Mutating a minibinder against the ParE toxin

The target is the ParE toxin of the parDE type II toxin-antitoxin system from Weeksellaceae.

Target sequence: MFEIIWENQASEEFLEILEYWNNHNGSNSYSRKLFVEIKEAEELLEKNPEAGSETNFKKVKRLIILDNFSLFYTVSKKENYIYILSIWDNRRNPNLLNFK

Starting binder sequence: MNEELIDKILDKLIKIVKKSPNDNEEVIKQIIEVIKEEKEKGPKEEIIDFLEELKEKFEEGGNSALVIILEAVIFLIRQAD

Predicted structure:
Amino acid sequence: MFEIIWENQASEEFLEILEYWNNHNGSNSYSRKLFVEIKEAEELLEKNPEAGSETNFKKVKRLIILDNFSLFYTVSKKENYIYILSIWDNRRNPNLLNFK
Amino acid sequence: MNEELIDKILDKLIKIVKKSPNDNEEVIKQIIEVIKEEKEKGPKEEIIDFLEELKEKFEEGGNSALVIILEAVIFLIRQAD
């Protein structure tokens, strides 16, 4: 099975998204749902790294989470690693999306 | 590498706790102490044990917003191996 490696950017974005929705909703129920879906996405990718869709970014794939978030990742078959590059709220301006 | 990532995660946690409406000054001091101990080569499991205890305190105090943040921090630190 592949090993999941979270890049710094994705880790910070994950915490920021959870904080934002906790504050916006006044509860953690949506954030908890997102966290569950992130854990399930990891399990899927560990077994099937090709599950995501291709993107315009070279070698970057995308999984849709809760209809509204994109999990961007890349696969290193040589290392047997999956790098989580970004978690993106699809309702944001797509011109702000970048990796590194 | 793993220590640098964990430091960034803990720094982010401090920023989130500071923005919380509750008075968390003592909690922030405890997190800062954990960061200092890590730099003196504290094992990752001690950081996780501390964060689990902190999570229990927030659960007892009814701060569900910080509970999910702490769960995510623990999750990310476990992945940093």

All structures and binding changes described here are computed predictions, and none has been checked by measurement.

1. What does Ile16Pro do in the binder's first helix? Result: Predicted binding is far weaker. Ile16 rests against target Glu19, whereas proline keeps no steady contact. Binder Leu5 leaves target Asn8, and Lys12 stops leaning on Leu15 and Glu16. Binder Ile28, Ile32 and Lys36 now meet target Glu19, Leu15 and Glu12, respectively. Proline lacks the backbone NH that a helix needs, so it probably distorts the helix and shifts the docking. The starting sequence remains the working design, against which candidates are compared.

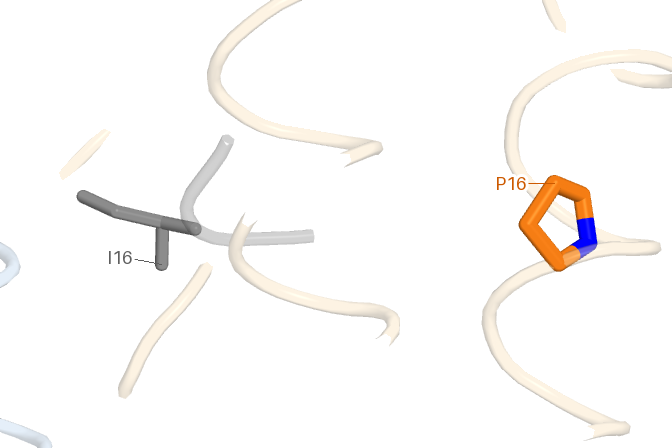
Ile16Pro, with the old binder laid onto the new pose, the old side chain gray and the new orange; target residues, blue in the close-ups, are too distant to appear here. In every panel, a dashed line is a polar contact in that particular model; the description keeps to bonds found in a majority of the models.

2. How does Ala72Val fare in the binder's fourth helix? Result: It is predicted to bind much worse. Ala72 nestles against target Phe14 and Phe35. Valine keeps both and reaches Leu18, but binder Ile69 loses target Glu19 and binder Leu76 loses Phe14. The branched side chain seems too bulky for this spot and may push its neighbors off the surface.

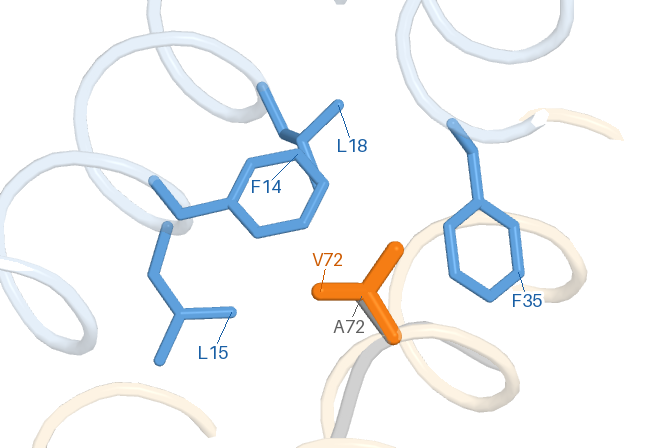
Ala72Val beside target Phe14, Leu15, Leu18 and Phe35.

3. What follows from reversing a charge in the fourth helix with Glu71Arg? Result: The predicted effect is strongly negative. Binder Glu71 forms a salt bridge with target Arg32, and with arginine in its place the complex cannot be modelled reliably. A likely cause is that attraction to Arg32 turns into repulsion.

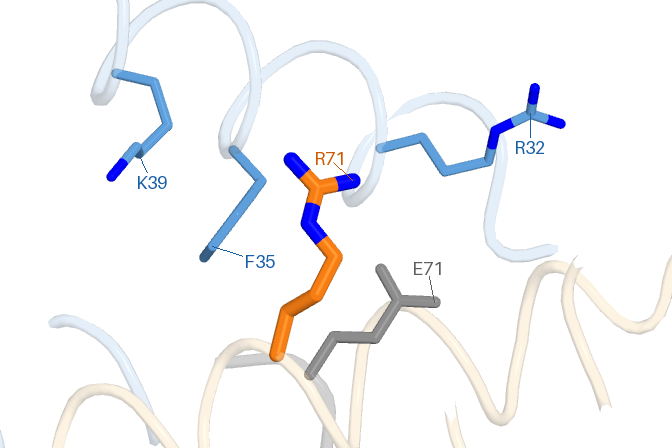
Glu71Arg near target Arg32, Phe35 and Lys39.

4. What happens when Glu71Pro/Phe75Met alters the same helix in two places? Result: This candidate scores below the working design. Pro71 touches target Phe35 but gives up the Arg32 salt bridge. Met75 keeps the phenylalanine's contacts with target Trp6, Phe14 and Phe35, but misses Lys39 and Glu42. Binder Gln79 gains hydrogen bonds to Trp6, while Ser64 loses its backbone hydrogen bond to target Asn28 and Ala72 loses Phe14. Lost charge pairing, helix strain and reduced packing could each contribute.

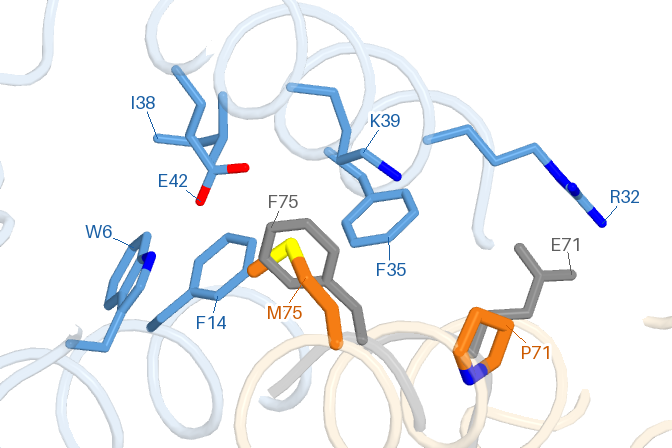
Glu71Pro/Phe75Met with target Trp6, Phe14, Arg32, Phe35, Ile38, Lys39 and Glu42.

5. What is the effect of Leu76Tyr, late in the fourth helix? Result: The binder is predicted to bind far more weakly. Leu76 fills a mostly hydrophobic patch formed by target Trp6, Ser11, Phe14 and Leu15. No dependable placement emerges for the tyrosine version, which suggests that a rigid ring with a polar tip fits this space poorly.

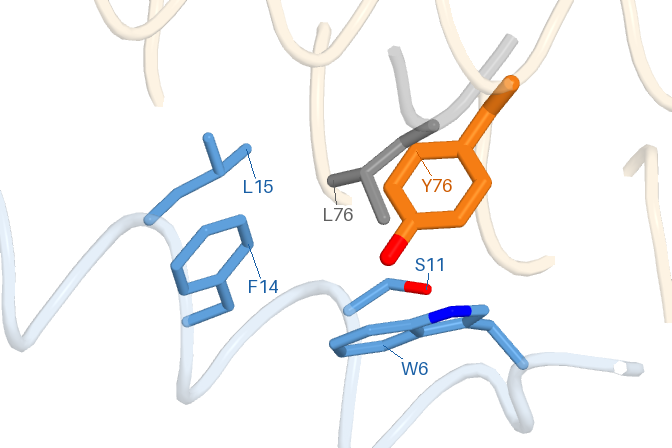
Leu76Tyr laid onto the earlier design's pose, with target Trp6, Ser11, Phe14 and Leu15.

6. Does Glu25Gln, in the binder's second helix, make a difference? Result: Predicted binding is essentially unchanged. Neither residue has a lasting contact with the target, so removing this charge appears to matter little. The working design keeps Glu25.

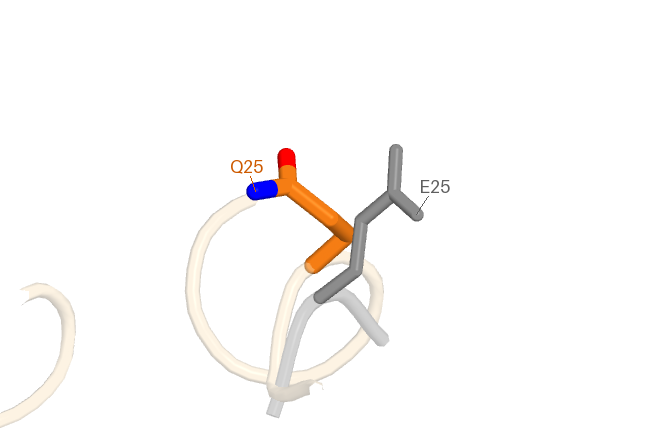
Glu25Gln, with no target residue near enough to draw.

7. What comes of Leu5Ile, near the start of the first helix? Result: It scores about level with the working design. Leu5 lies against target Asn8, which isoleucine only grazes. This contact between a hydrophobic side chain and a polar one probably contributes little, and the mutation is not kept.

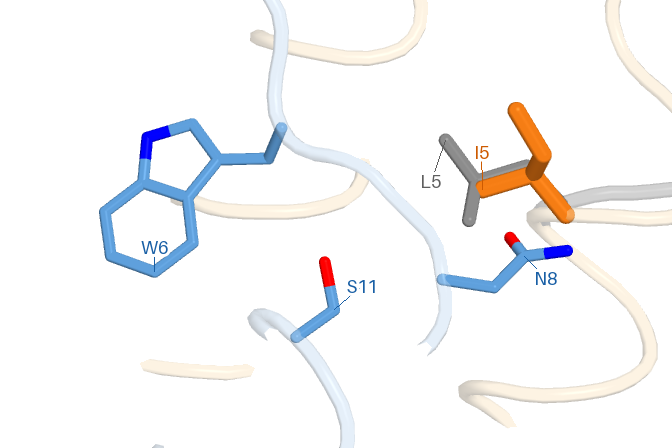
Leu5Ile near target Trp6, Asn8 and Ser11.

8. How does the fourth helix respond to Val73Lys/Phe75Ile? Result: Predicted binding is much weaker. Binder Val73 normally touches target Leu15, and Phe75 spreads across Trp6, Phe14, Phe35, Lys39 and Glu42. With both replaced, the docking becomes uncertain. Lysine would bring a charge up to a hydrophobic neighbor, and isoleucine would cover less surface than the ring, but their separate effects are unknown.

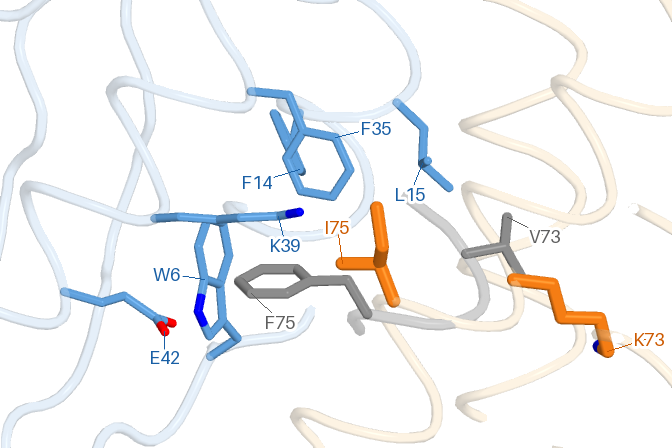
Val73Lys/Phe75Ile laid onto the earlier design's pose, with target Trp6, Phe14, Leu15, Phe35, Lys39 and Glu42.

9. What about Lys19Arg/Leu76Ala, spanning the first and fourth helices? Result: The pair scores far below the working design. Binder Lys19 had a salt bridge with target Glu19 and Leu76 filled the patch around Trp6 and Phe14, but this candidate has no trustworthy bound model. Arginine preserves the charge, whereas alanine would leave a hollow, making Leu76Ala the likelier cause.

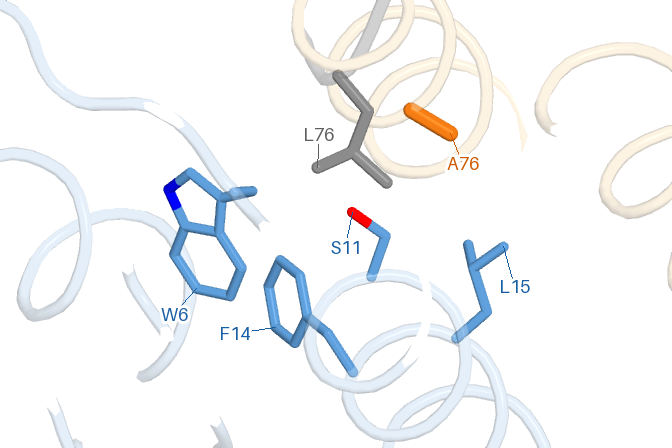
Leu76Ala with target Trp6, Ser11, Phe14 and Leu15.

10. What does Leu5Lys/Lys19Arg do within the first helix? Result: It is predicted to bind more tightly and becomes the working design. Lys5 trades the leucine's contact with target Asn8 for a hydrogen bond to the backbone of Trp6. Arg19 maintains the salt bridge with target Glu19, and binder Ile16 now also touches Leu15. A long side chain ending in a hydrogen-bond donor may suit the target's strand, though neither mutation can be credited alone. Arginine's acceptance here also points to Leu76Ala as the problem in the previous candidate.

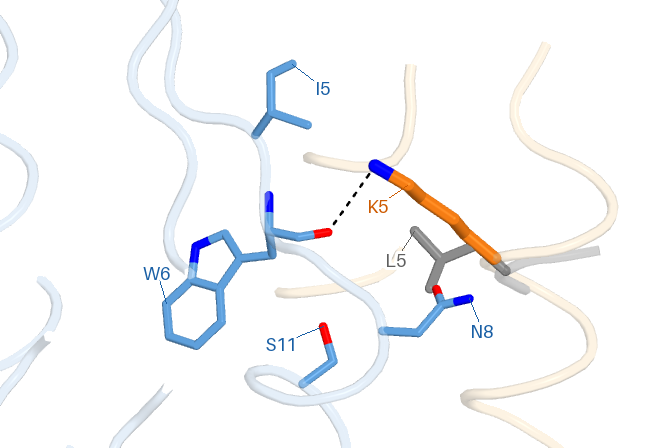
Leu5Lys beside target Ile5, Trp6, Asn8 and Ser11.

11. How does Gln79Arg perform at the end of the fourth helix? Result: The predicted effect is neutral. Binder Gln79 hydrogen-bonds to target Glu42. Arginine makes a salt bridge instead and lies along Glu42 and Trp6. The cost of shedding water and fixing a flexible side chain may offset these contacts, and Gln79 stays.

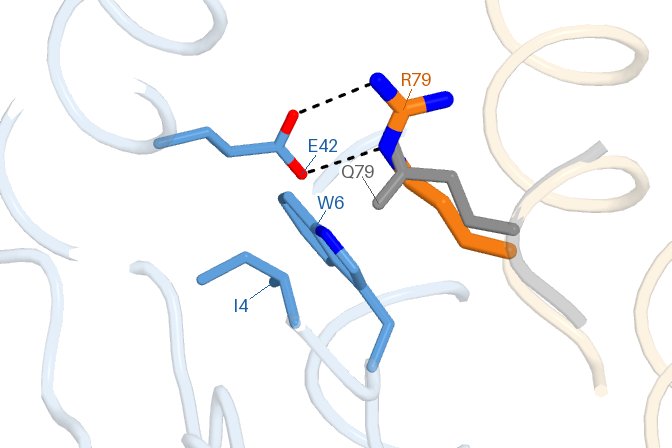
Gln79Arg near target Ile4, Trp6 and Glu42.

12. What does Phe75Leu do on its own in the fourth helix? Result: It is predicted to bind about as well as the working design. Leucine loses target Phe14 but retains Trp6, Phe35, Lys39 and Glu42. Binder Lys5 switches from the Trp6 backbone to a salt bridge with target Glu7, Ser64 adds a hydrogen bond to Asn28, and Ile68 reaches Leu18. Meanwhile, binder Lys8 loses target Asn8 and Ile16 loses Leu15. These changes seem to balance, so an aromatic ring looks optional here. Phe75 is retained.

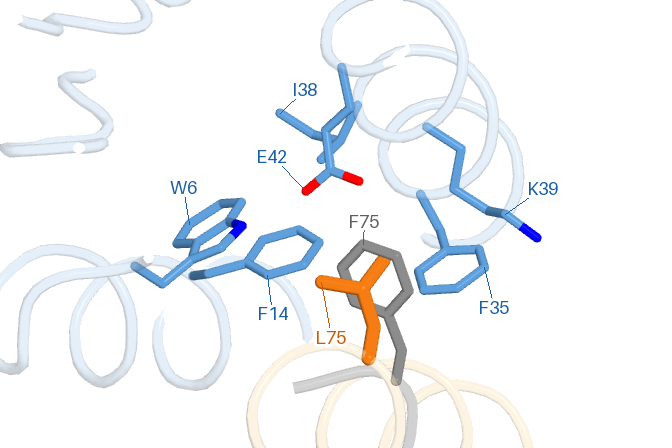
Phe75Leu with target Trp6, Phe14, Phe35, Ile38, Lys39 and Glu42.

13. What happens with Asp81Leu, at the binder's C-terminal tip? Result: Predicted binding is stronger, and this candidate becomes the working design. Neither aspartate nor leucine touches the target consistently, so the contacts do not explain the gain. An indirect effect of removing a negative charge is possible but unproven.

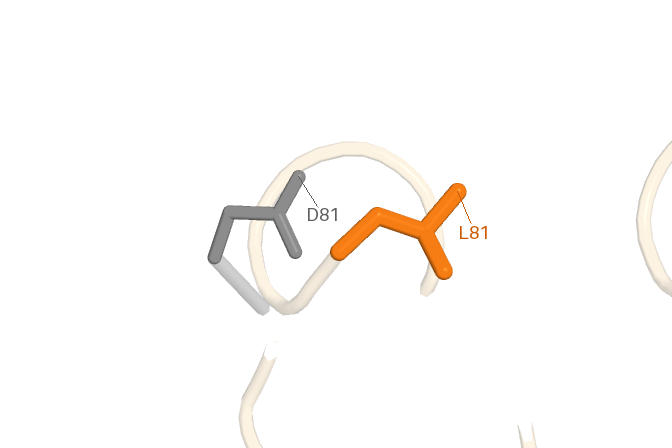
Asp81Leu, with no target residue within drawing range.

14. What is the outcome of Lys12Gln/Glu71Gln, which neutralizes charges in the first and fourth helices? Result: The predicted effect is sharply negative. Binder Lys12 runs alongside target Glu12, Leu15 and Glu16, forming a salt bridge with Glu16, while Glu71 pairs with Arg32. The double mutant settles into no convincing arrangement. Glutamine can hydrogen-bond but cannot form either salt bridge, so at least one of these charges probably matters.

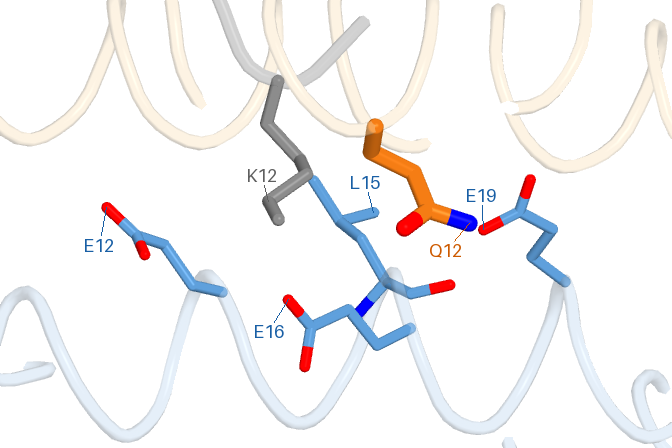
Lys12Gln laid onto the earlier design's pose, with target Glu12, Leu15, Glu16 and Glu19.

15. How does Leu76Glu affect the fourth helix? Result: This candidate is predicted to bind far worse. Its position on the target is uncertain, and a carboxylate would be costly to bury where leucine meets target Trp6, Ser11, Phe14 and Leu15. Together with the tyrosine and alanine candidates, this suggests that the site needs both the right size and a nonpolar side chain.

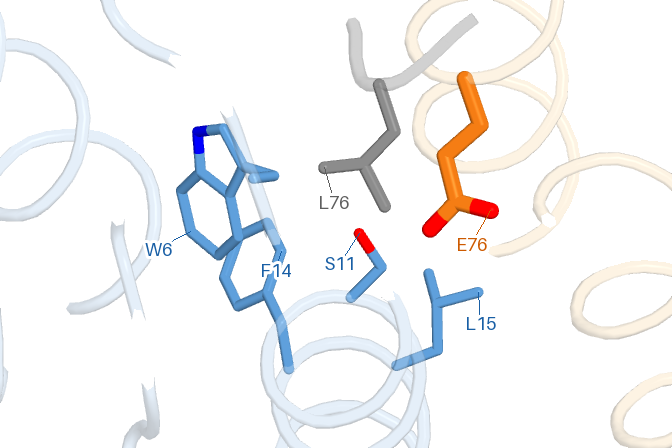
Leu76Glu laid onto the earlier design's pose, with target Trp6, Ser11, Phe14 and Leu15.

16. What does Lys8Arg/Gln79Arg do, placing arginines in the first and fourth helices? Result: Predicted binding stays about the same. Arg8 keeps the lysine's contact with target Asn8 and adds a salt bridge to Glu12, while Arg79 again turns the hydrogen bond with Glu42 into a salt bridge. Binder Lys5 pairs with target Glu7, but Ile68 loses Asn28. Extra charge pairs at the edges apparently add little, and neither mutation is kept.

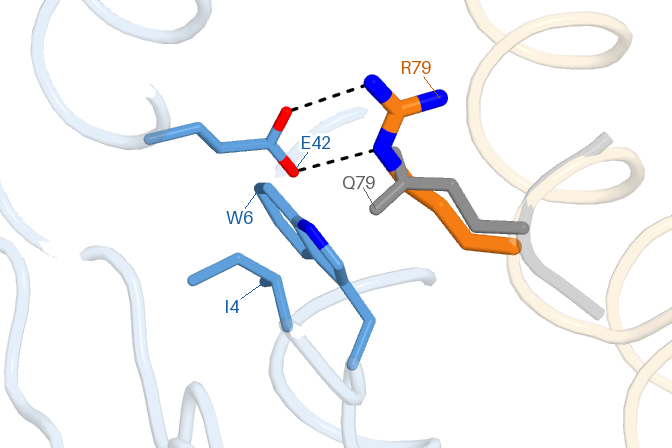
Gln79Arg alongside target Ile4, Trp6 and Glu42.

The best design overall is candidate 13, which carries Leu5Lys/Lys19Arg/Asp81Leu and is predicted to bind far better than the starting binder, with a confidently modelled interface.

Final binder sequence: MNEEKIDKILDKLIKIVKRSPNDNEEVIKQIIEVIKEEKEKGPKEEIIDFLEELKEKFEEGGNSALVIILEAVIFLIRQAL

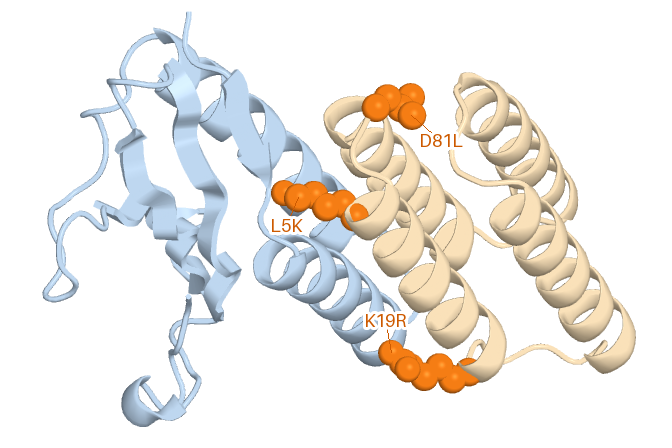
The whole final complex, with the target pale blue, the binder pale orange and side chains that differ from the start as orange spheres.

What does this target want from a binder? The predictions favor a closely fitted hydrophobic face on the fourth helix, laid over target Trp6, Phe14, Leu15, Leu18 and Phe35. On the binder, that means a small alanine at 72, leucine at 76, and phenylalanine or leucine at 75. Ile68, Ile69 and Val73, with Ile16 from the first helix, complete the modelled packing, while Ser64 and Ala65 make backbone hydrogen bonds to target Asn28 and Asn22.

Around this core, the predictions favor complementary charges: binder Glu71 opposite target Arg32, Lys12 opposite Glu16, and a basic residue at 19 opposite Glu19. Lys5 with Arg19 is favored as a pair, and Leu81 is favored for reasons that remain unclear. Further salt bridges from positions 8 and 79 bring no evident gain. The changes to avoid are proline within the contacting helices, added bulk at 72, loss or reversal of the charge at 71, and much larger, much smaller or charged residues at 76.